Designing a minibinder against a DUF600 family protein

The target is a DUF600 family protein from Massilia.

Target sequence: MMGIVELQKEIALELAYLMTTAWDRIELLYENSIVDGDRRVVYKAFYFETDAKHQFGLSGECHTLLYELSEGQPDNGVEKWTWLKFMMDAGGTYAFEFKYGTPPLLERELELAKKIPPQRLIECKRSIYPTFHC

Starting binder sequence: MRRPFRPETLDLRIELPDGTTIDLTVTIMSRDDRTFVEYVAGDLPVARVAENREPDAGEVARVAVATHLSARAR

Backbone model:
């Protein structure tokens, strides 16, 4: 079982591992809360190169580590965070800033989800091969 | 380290009541103990944890549309 500090380090390492180019800074906004019995995650992840901002998607391993960080919060009367901000520089210094209350991106998504208009699925194509490796 | 996730891609074309057509790409990342379904709408990736099964295509489409409309509303 991985402690919370080690888990944070593993998240930072996984985020750095995802980078395929030079970068100056990585930023992550990660929201994770339970809505109507379902876990909902909304996030934005960016890396910066000479102030150019690039969005990227998390790996399944990174999702797992962040999920474990959320689930590992003590159930001992301490308020549980619902969203976080992460930053890491190229020197490997990183920080997590934990936030509380209603996650703003997720709140907005939930409002729209309850009012989804009727729709028709025209086409669904599925690929079982990875888009980027194998 | 843990076993690699198995990524799968769904490419969806969805028609809304106003005649608008939405093209979305949904990534499903699964491993024996956990499945993540990620929807990308504009600049807002959204993921859900599906711990016991993949959602069906209709459920995925409805969630993907909700995510898309949420991103457009900003």
């Amino acid at each position: 079982m991985m402690g919370i500090v080690e888990l944070q380090k593993e998240i930072a390492l996984e985020l750095a591992y995802l980078m395929t180019t030079a970068w100056d800074r990585i930023e992550l906004l990660y929201e994770n809360s339970i809505v109507d019995g379902d876990r909902r995650v909304v996030y934005k992840a960016f890396y910066f190169e000479t102030d150019a901002k690039h969005q990227f998607g998390l790996s399944g391993e990174c999702h797992t580590l962040l999920y474990e960080l959320s689930e590992g919060q003590p159930d001992n009367g301490v308020e549980k965070w619902t969203w976080l901000k992460f930053m890491m520089d190229a020197g490997g210094t990183y920080a997590f800033e934990f936030k509380y209350g209603t996650p703003p991106l997720l709140e907005r998504e939930l409002e729209l989800a309850k009012k989804i208009p009727p729709q028709r699925l025209i086409e669904c194509k599925r690929s079982i091969y990875p888009t980027f490796h194998c | 380290m843990r076993r690699p996730f198995r990524p799968e891609t769904l490419d969806l074309r969805i028609e809304l009541p106003d005649g608008t057509t939405i093209d979305l790409t949904v990534t499903i990342m699964s491993r024996d103990d956990r499945t993540f379904v990620e929807y990308v709408a504009g600049d807002l990736p959204v993921a859900r944890v599906a711990e016991n099964r993949e959602p069906d295509a209709g459920e995925v489409a409805r969630v993907a549309v909700a995510t898309h409309l949420s991103a457009r509303a900003r």

Every structure and binding effect described here is computed, not measured.

Q: How do the binder substitutions D43->N and L44->W affect predicted affinity?

A: They have no discernible effect. The mutant removes a loop charge and enlarges a side chain on strand 4. Neither it nor the starting design can be placed reliably on the target, so there are no contacts to compare. The starting design remains the current lead.

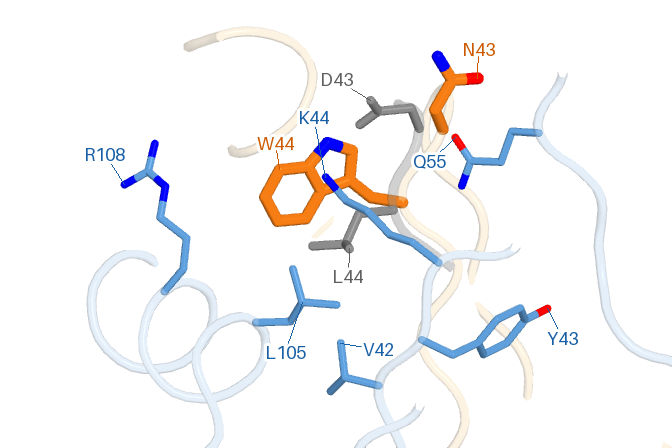
D43->N and L44->W, with old side chains in gray, new ones in orange and target residues, including Y43, K44 and Q55, in blue. Each close-up shows one of several predicted models, with close polar atoms joined by dashes; the description keeps to bonds found in a majority of the models.

Q: Is predicted binding lower or higher after R34->Q?

A: Neither; it is essentially the same. Strand 3 loses a positive charge, the binder's placement stays uncertain, and the substitution is not kept.

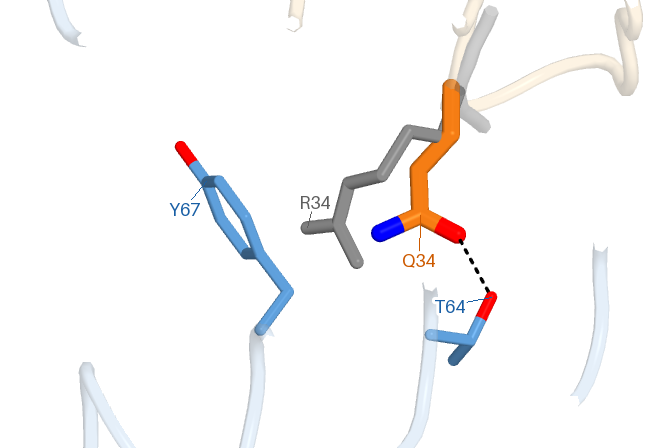
R34->Q with target T64 and Y67.

Q: Are F36->N and L69->N likely to strengthen binding?

A: No, they are predicted to weaken it. Polar amides replace hydrophobic side chains on strand 3 and the helix. That may cost packing, but there is no reliable complex in which to check.

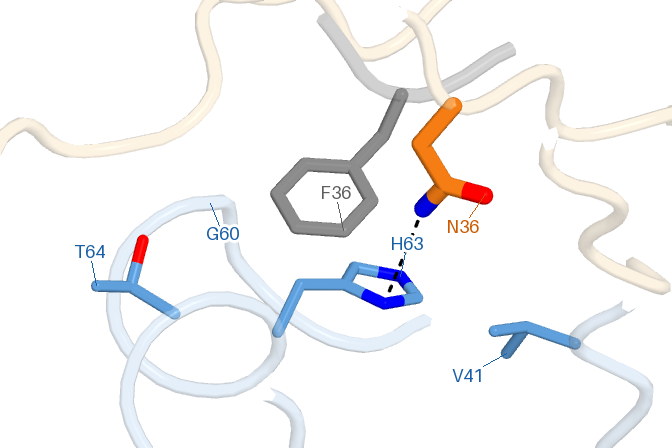
F36->N with target V41, H63 and T64.

Q: Do M29->F and E51->P leave predicted affinity intact?

A: No, it drops. Strand 2 gains a ring, and strand 4 gains a proline, which lacks the backbone NH used in strand pairing. With the binder still unplaced, contacts offer no explanation.

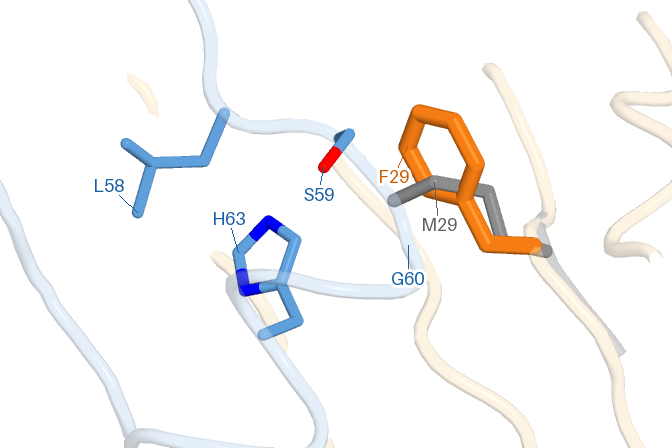
M29->F with target L58, G60 and H63.

Q: What effect do A47->V and S70->A have on computed affinity?

A: Essentially none. Strand 4 gains a branched side chain and the helix loses a hydroxyl, but no dependable binding arrangement emerges. The pair is set aside.

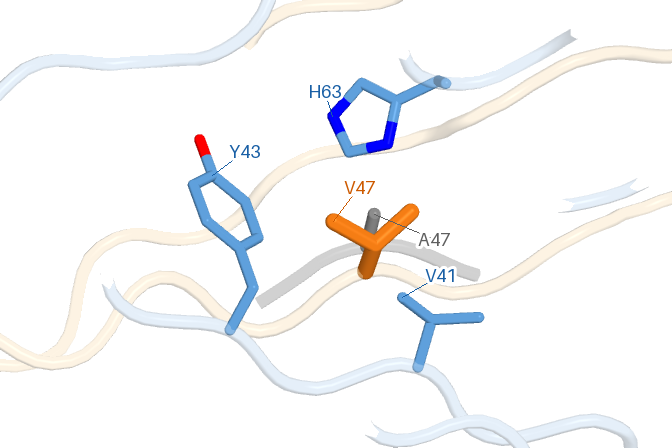
A47->V with target V41, Y43 and H63.

Q: Is modelled binding weaker or stronger after M29->A and E38->V?

A: Weaker. Side chains on strands 2 and 3 shrink and a negative charge disappears. The complex is too uncertain to show why this hurts.

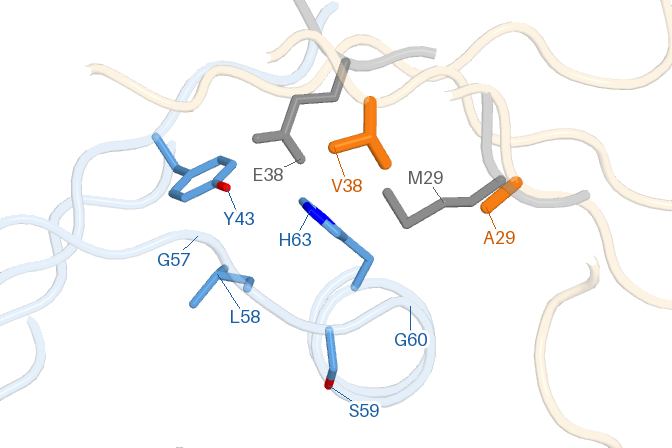
M29->A and E38->V with target Y43, L58 and H63.

Q: Are R6->N and T9->V expected to strengthen binding?

A: Yes, and this mutant becomes the current lead. The binder now has a defined position on the target. On strand 1, its V9 makes a backbone hydrogen bond with target S127 and rests against target Y129, while its N6 only grazes target T131. Valine suits strands and offers a nonpolar surface to the tyrosine ring, which may help, though the two substitutions are not tested separately.

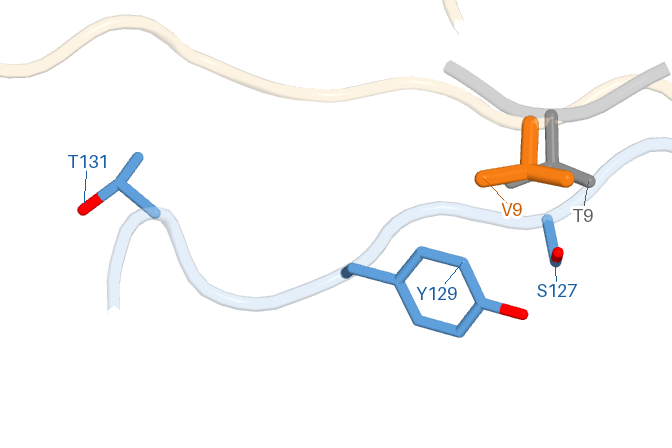
T9->V with target S127, Y129 and T131.

Q: Is predicted affinity preserved after E38->H and A73->G?

A: No, it falls. In the current lead, binder E38 lies against target Y43 and hydrogen-bonds to it, and binder A73 brushes target R108. The mutant can no longer be placed reliably. Histidine may be a poor stand-in for the carboxylate, or glycine may loosen the helix.

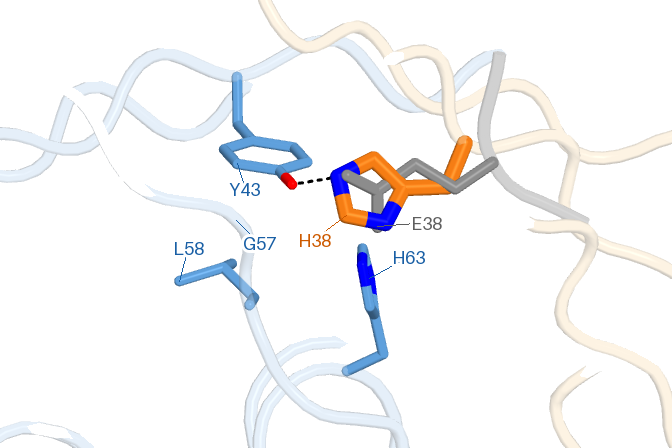
E38->H with target Y43 and H63.

Q: What do R2->E and N6->Y do to predicted affinity?

A: They reduce it sharply, and the binding arrangement becomes uncertain. Beforehand, binder R2 and N6 make only marginal contact with target E61 and T131, respectively. A glutamate could repel target E61 and a tyrosine could crowd strand 1, but such light contacts do not settle the cause.

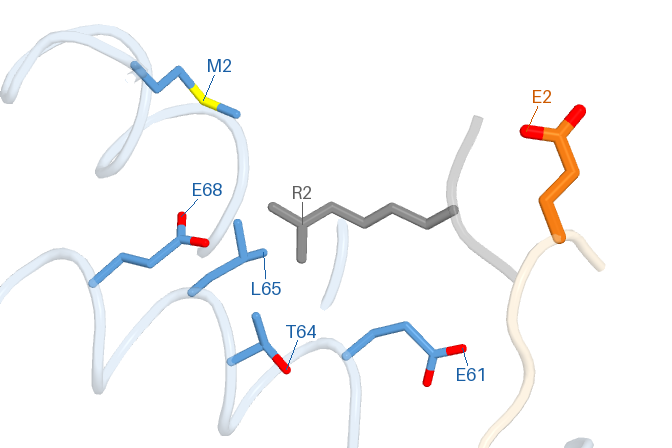
R2->E, with the mutant laid onto the earlier design's pose, alongside target E61, T64 and E68.

Q: Is computed binding lower or higher after P7->T and P45->I?

A: Much higher, and both substitutions join the current lead. Binder P7 leans on target Y129, whereas T7 hydrogen-bonds to it backbone to backbone. Binder P45 touches target K44 and has a backbone hydrogen bond to target Q55; I45 instead pairs with the backbone of target Y43 and packs against that residue. Replacing proline restores a backbone NH, which plausibly lets strands 1 and 4 pair better with the target, although neither substitution can be credited alone.

Elsewhere, binder R2 gains a salt bridge to target E61, and binder R13 packs against target E123. Binder F36 loses contact with target Y67, and salt bridges from binder R48 and E59 to target E109 and R40, respectively, disappear.

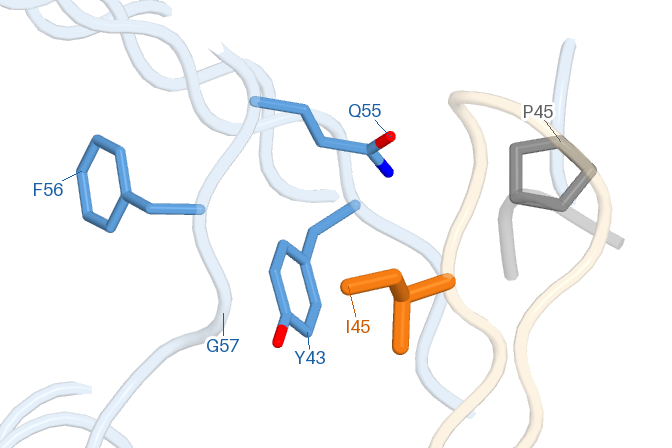
P45->I, with the old binder laid onto the new pose, alongside target Y43 and Q55.

Q: Is R48->K likely to tighten binding?

A: No, predicted binding weakens. Binder R48 lies against target R40 despite their like charges. Lysine keeps that contact and adds a salt bridge to target D38. This looks favorable, so the contacts do not explain the loss. The binder keeps R48.

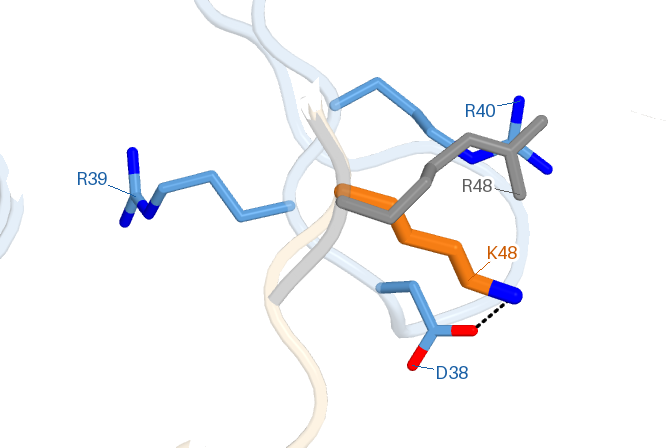
R48->K with target D38, R39 and R40.

Q: Do F5->Y and A61->V leave modelled affinity intact?

A: No, it drops steeply. Binder Y5 still sits against target G60 and E61, and adds hydrogen bonds to the target's G60 backbone and T64. In the helix, binder A61 fits against target L121, whereas V61 only skims target Q119 and L121. Binder L44 also loses packing with target K44 and E109, as does binder E51 with target Y67. Extra bulk at either site may shift the binder enough to outweigh the new hydrogen bonds.

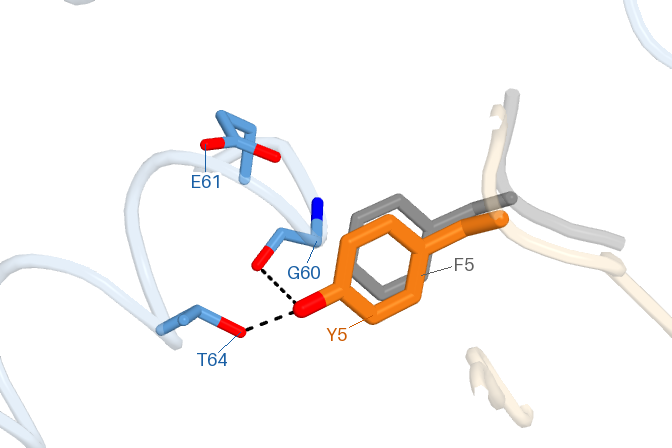
F5->Y with target G60, E61 and T64.

Q: How does predicted affinity respond to P17->S and L44->Q?

A: It decreases. Binder P17 nestles against target P117 and P118; serine keeps only the latter, adding a backbone hydrogen bond. Binder L44 packs against target V42, K44, L105 and E109; glutamine keeps the first two and hydrogen-bonds to the last, but loses target L105. Binder R34's salt bridge to target E68 and binder D43's backbone hydrogen bond to target Q55 also go. The new polar contacts apparently do not repay these losses.

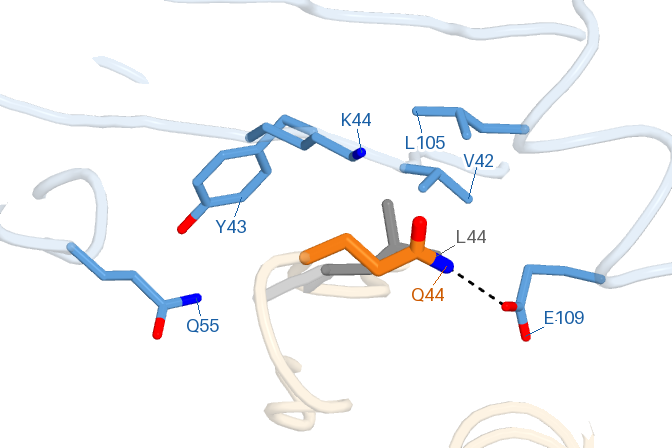
L44->Q with target V42, K44, L105 and E109.

Q: Is predicted binding lower or higher after F5->L and R13->I?

A: Much lower. Binder L5 gives up phenylalanine's contacts with target G60 and E61 and just reaches target T131. Binder I13 keeps arginine's backbone pairing and packing with target I122 and E123, and binder F36 regains target Y67. The visible loss is at position 5, but removing the arginine's charge may matter too.

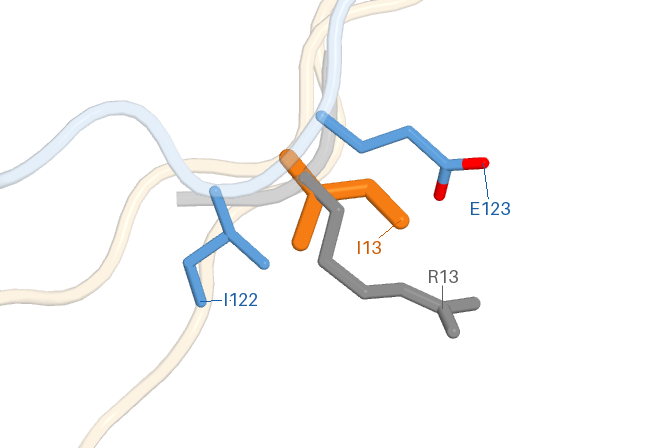
R13->I with target I122 and E123.

Q: Are D11->K and E51->I likely to strengthen binding?

A: No, they are predicted to weaken it greatly. Binder position 11 pairs with the backbone of target K125 either way, but lysine brings positive charge toward that basic residue. Binder E51 hydrogen-bonds to and packs against target Y67, which isoleucine scarcely contacts. Repulsion, the lost hydrogen bond or both could be responsible.

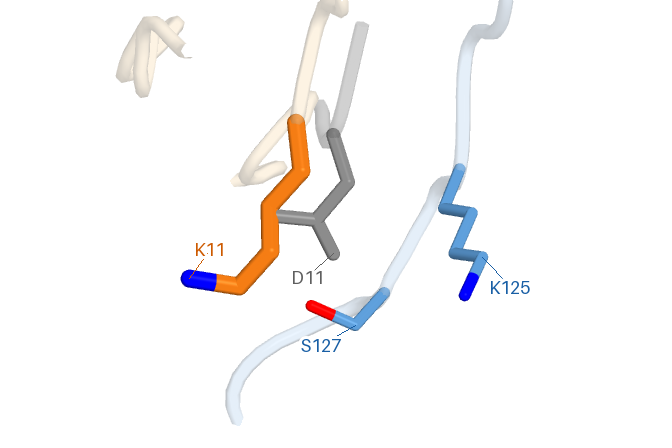
D11->K with target K125 and S127.

Q: Does F5->I leave computed affinity intact?

A: No, it falls sharply. Isoleucine still contacts target G60 and E61, but the interface rearranges. Binder M29 and F36 gain packing with target H63 and Y67, respectively. Meanwhile, binder R34 loses its salt bridge to target E68, and binder E38 and R74 lose packing with target H63 and R108. This lone substitution shows that position 5 matters, perhaps because phenylalanine's particular shape seats the binder against the target helix.

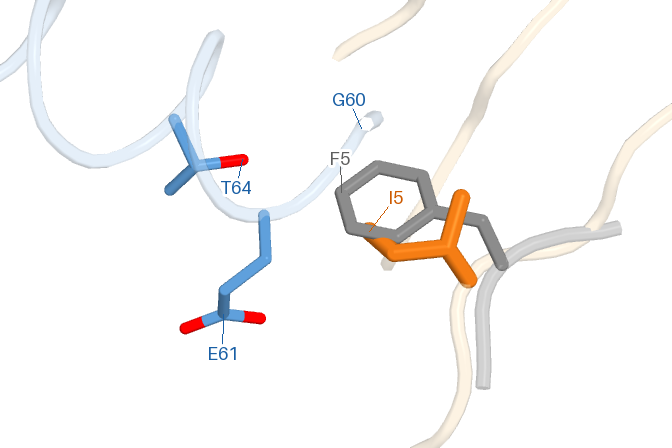
F5->I with target G60, E61 and T64.

Q: What is the effect of A47->V alone on predicted affinity?

A: Affinity is predicted to increase, and the mutant becomes the current lead. Binder V47 keeps alanine's backbone pairing and packing with target V41 and also reaches target Y43 and H63, presumably filling spare room. Binder F36 gains target Y67, and binder E59 is no longer close to the like-charged target D38, while binder E38 and V49 lose packing with target H63 and R39. The same substitution was neutral earlier, possibly because the binder was not yet seated or because S70->A offset it.

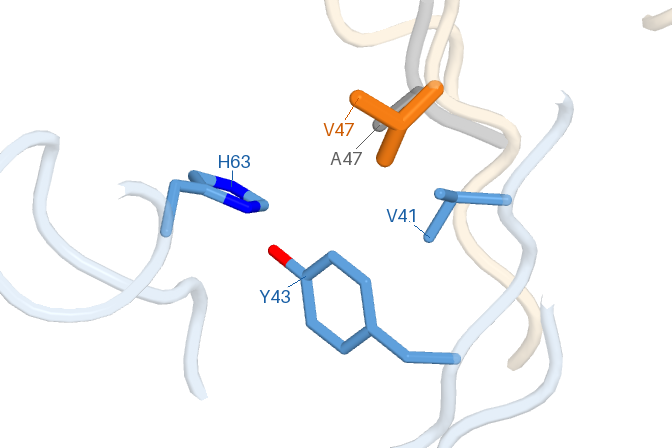
A47->V with target V41, Y43 and H63.

This last mutant is the best design overall. It carries R6->N, P7->T, T9->V, P45->I and A47->V, and is predicted to bind far better than the starting design, with a confidently modelled interface.

Final binder sequence: MRRPFNTEVLDLRIELPDGTTIDLTVTIMSRDDRTFVEYVAGDLIVVRVAENREPDAGEVARVAVATHLSARAR

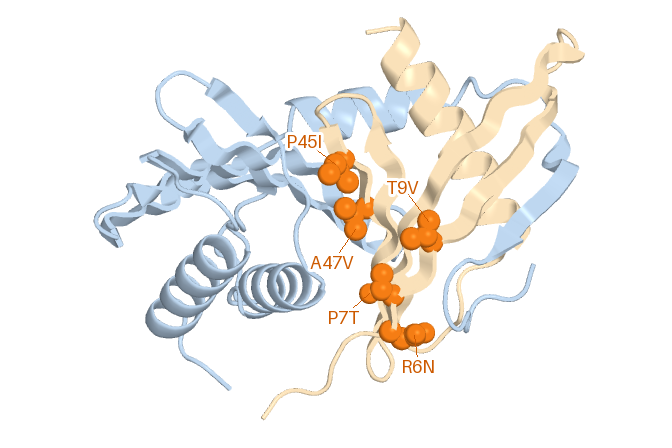
The whole final complex, with the target in pale blue, the binder in pale orange and side chains that differ from the start as orange spheres.

Against this target, the predictions favor a binder with two strands free to pair backbone to backbone. On strand 1, binder V9, D11, R13 and E15 run along the target from S127 to R120. On strand 4, binder I45 and V47 pair with target Y43 and V41. The improved designs place beta-branched residues, which suit strands, at binder positions 7, 9, 45 and 47, although only valine at 47 is shown to help by itself.

Around those strands, the predictions favor phenylalanine at binder position 5, against target G60 and E61, and arginine over lysine at binder position 48. Paired substitutions suggest, less firmly, keeping the binder's nonpolar P17 and L44, its small A61, and its E38 and E51, which hydrogen-bond to target Y43 and Y67. They disfavor proline in the pairing strands, charge reversals near target E61 and K125, and trading established packing for extra hydrogen bonds.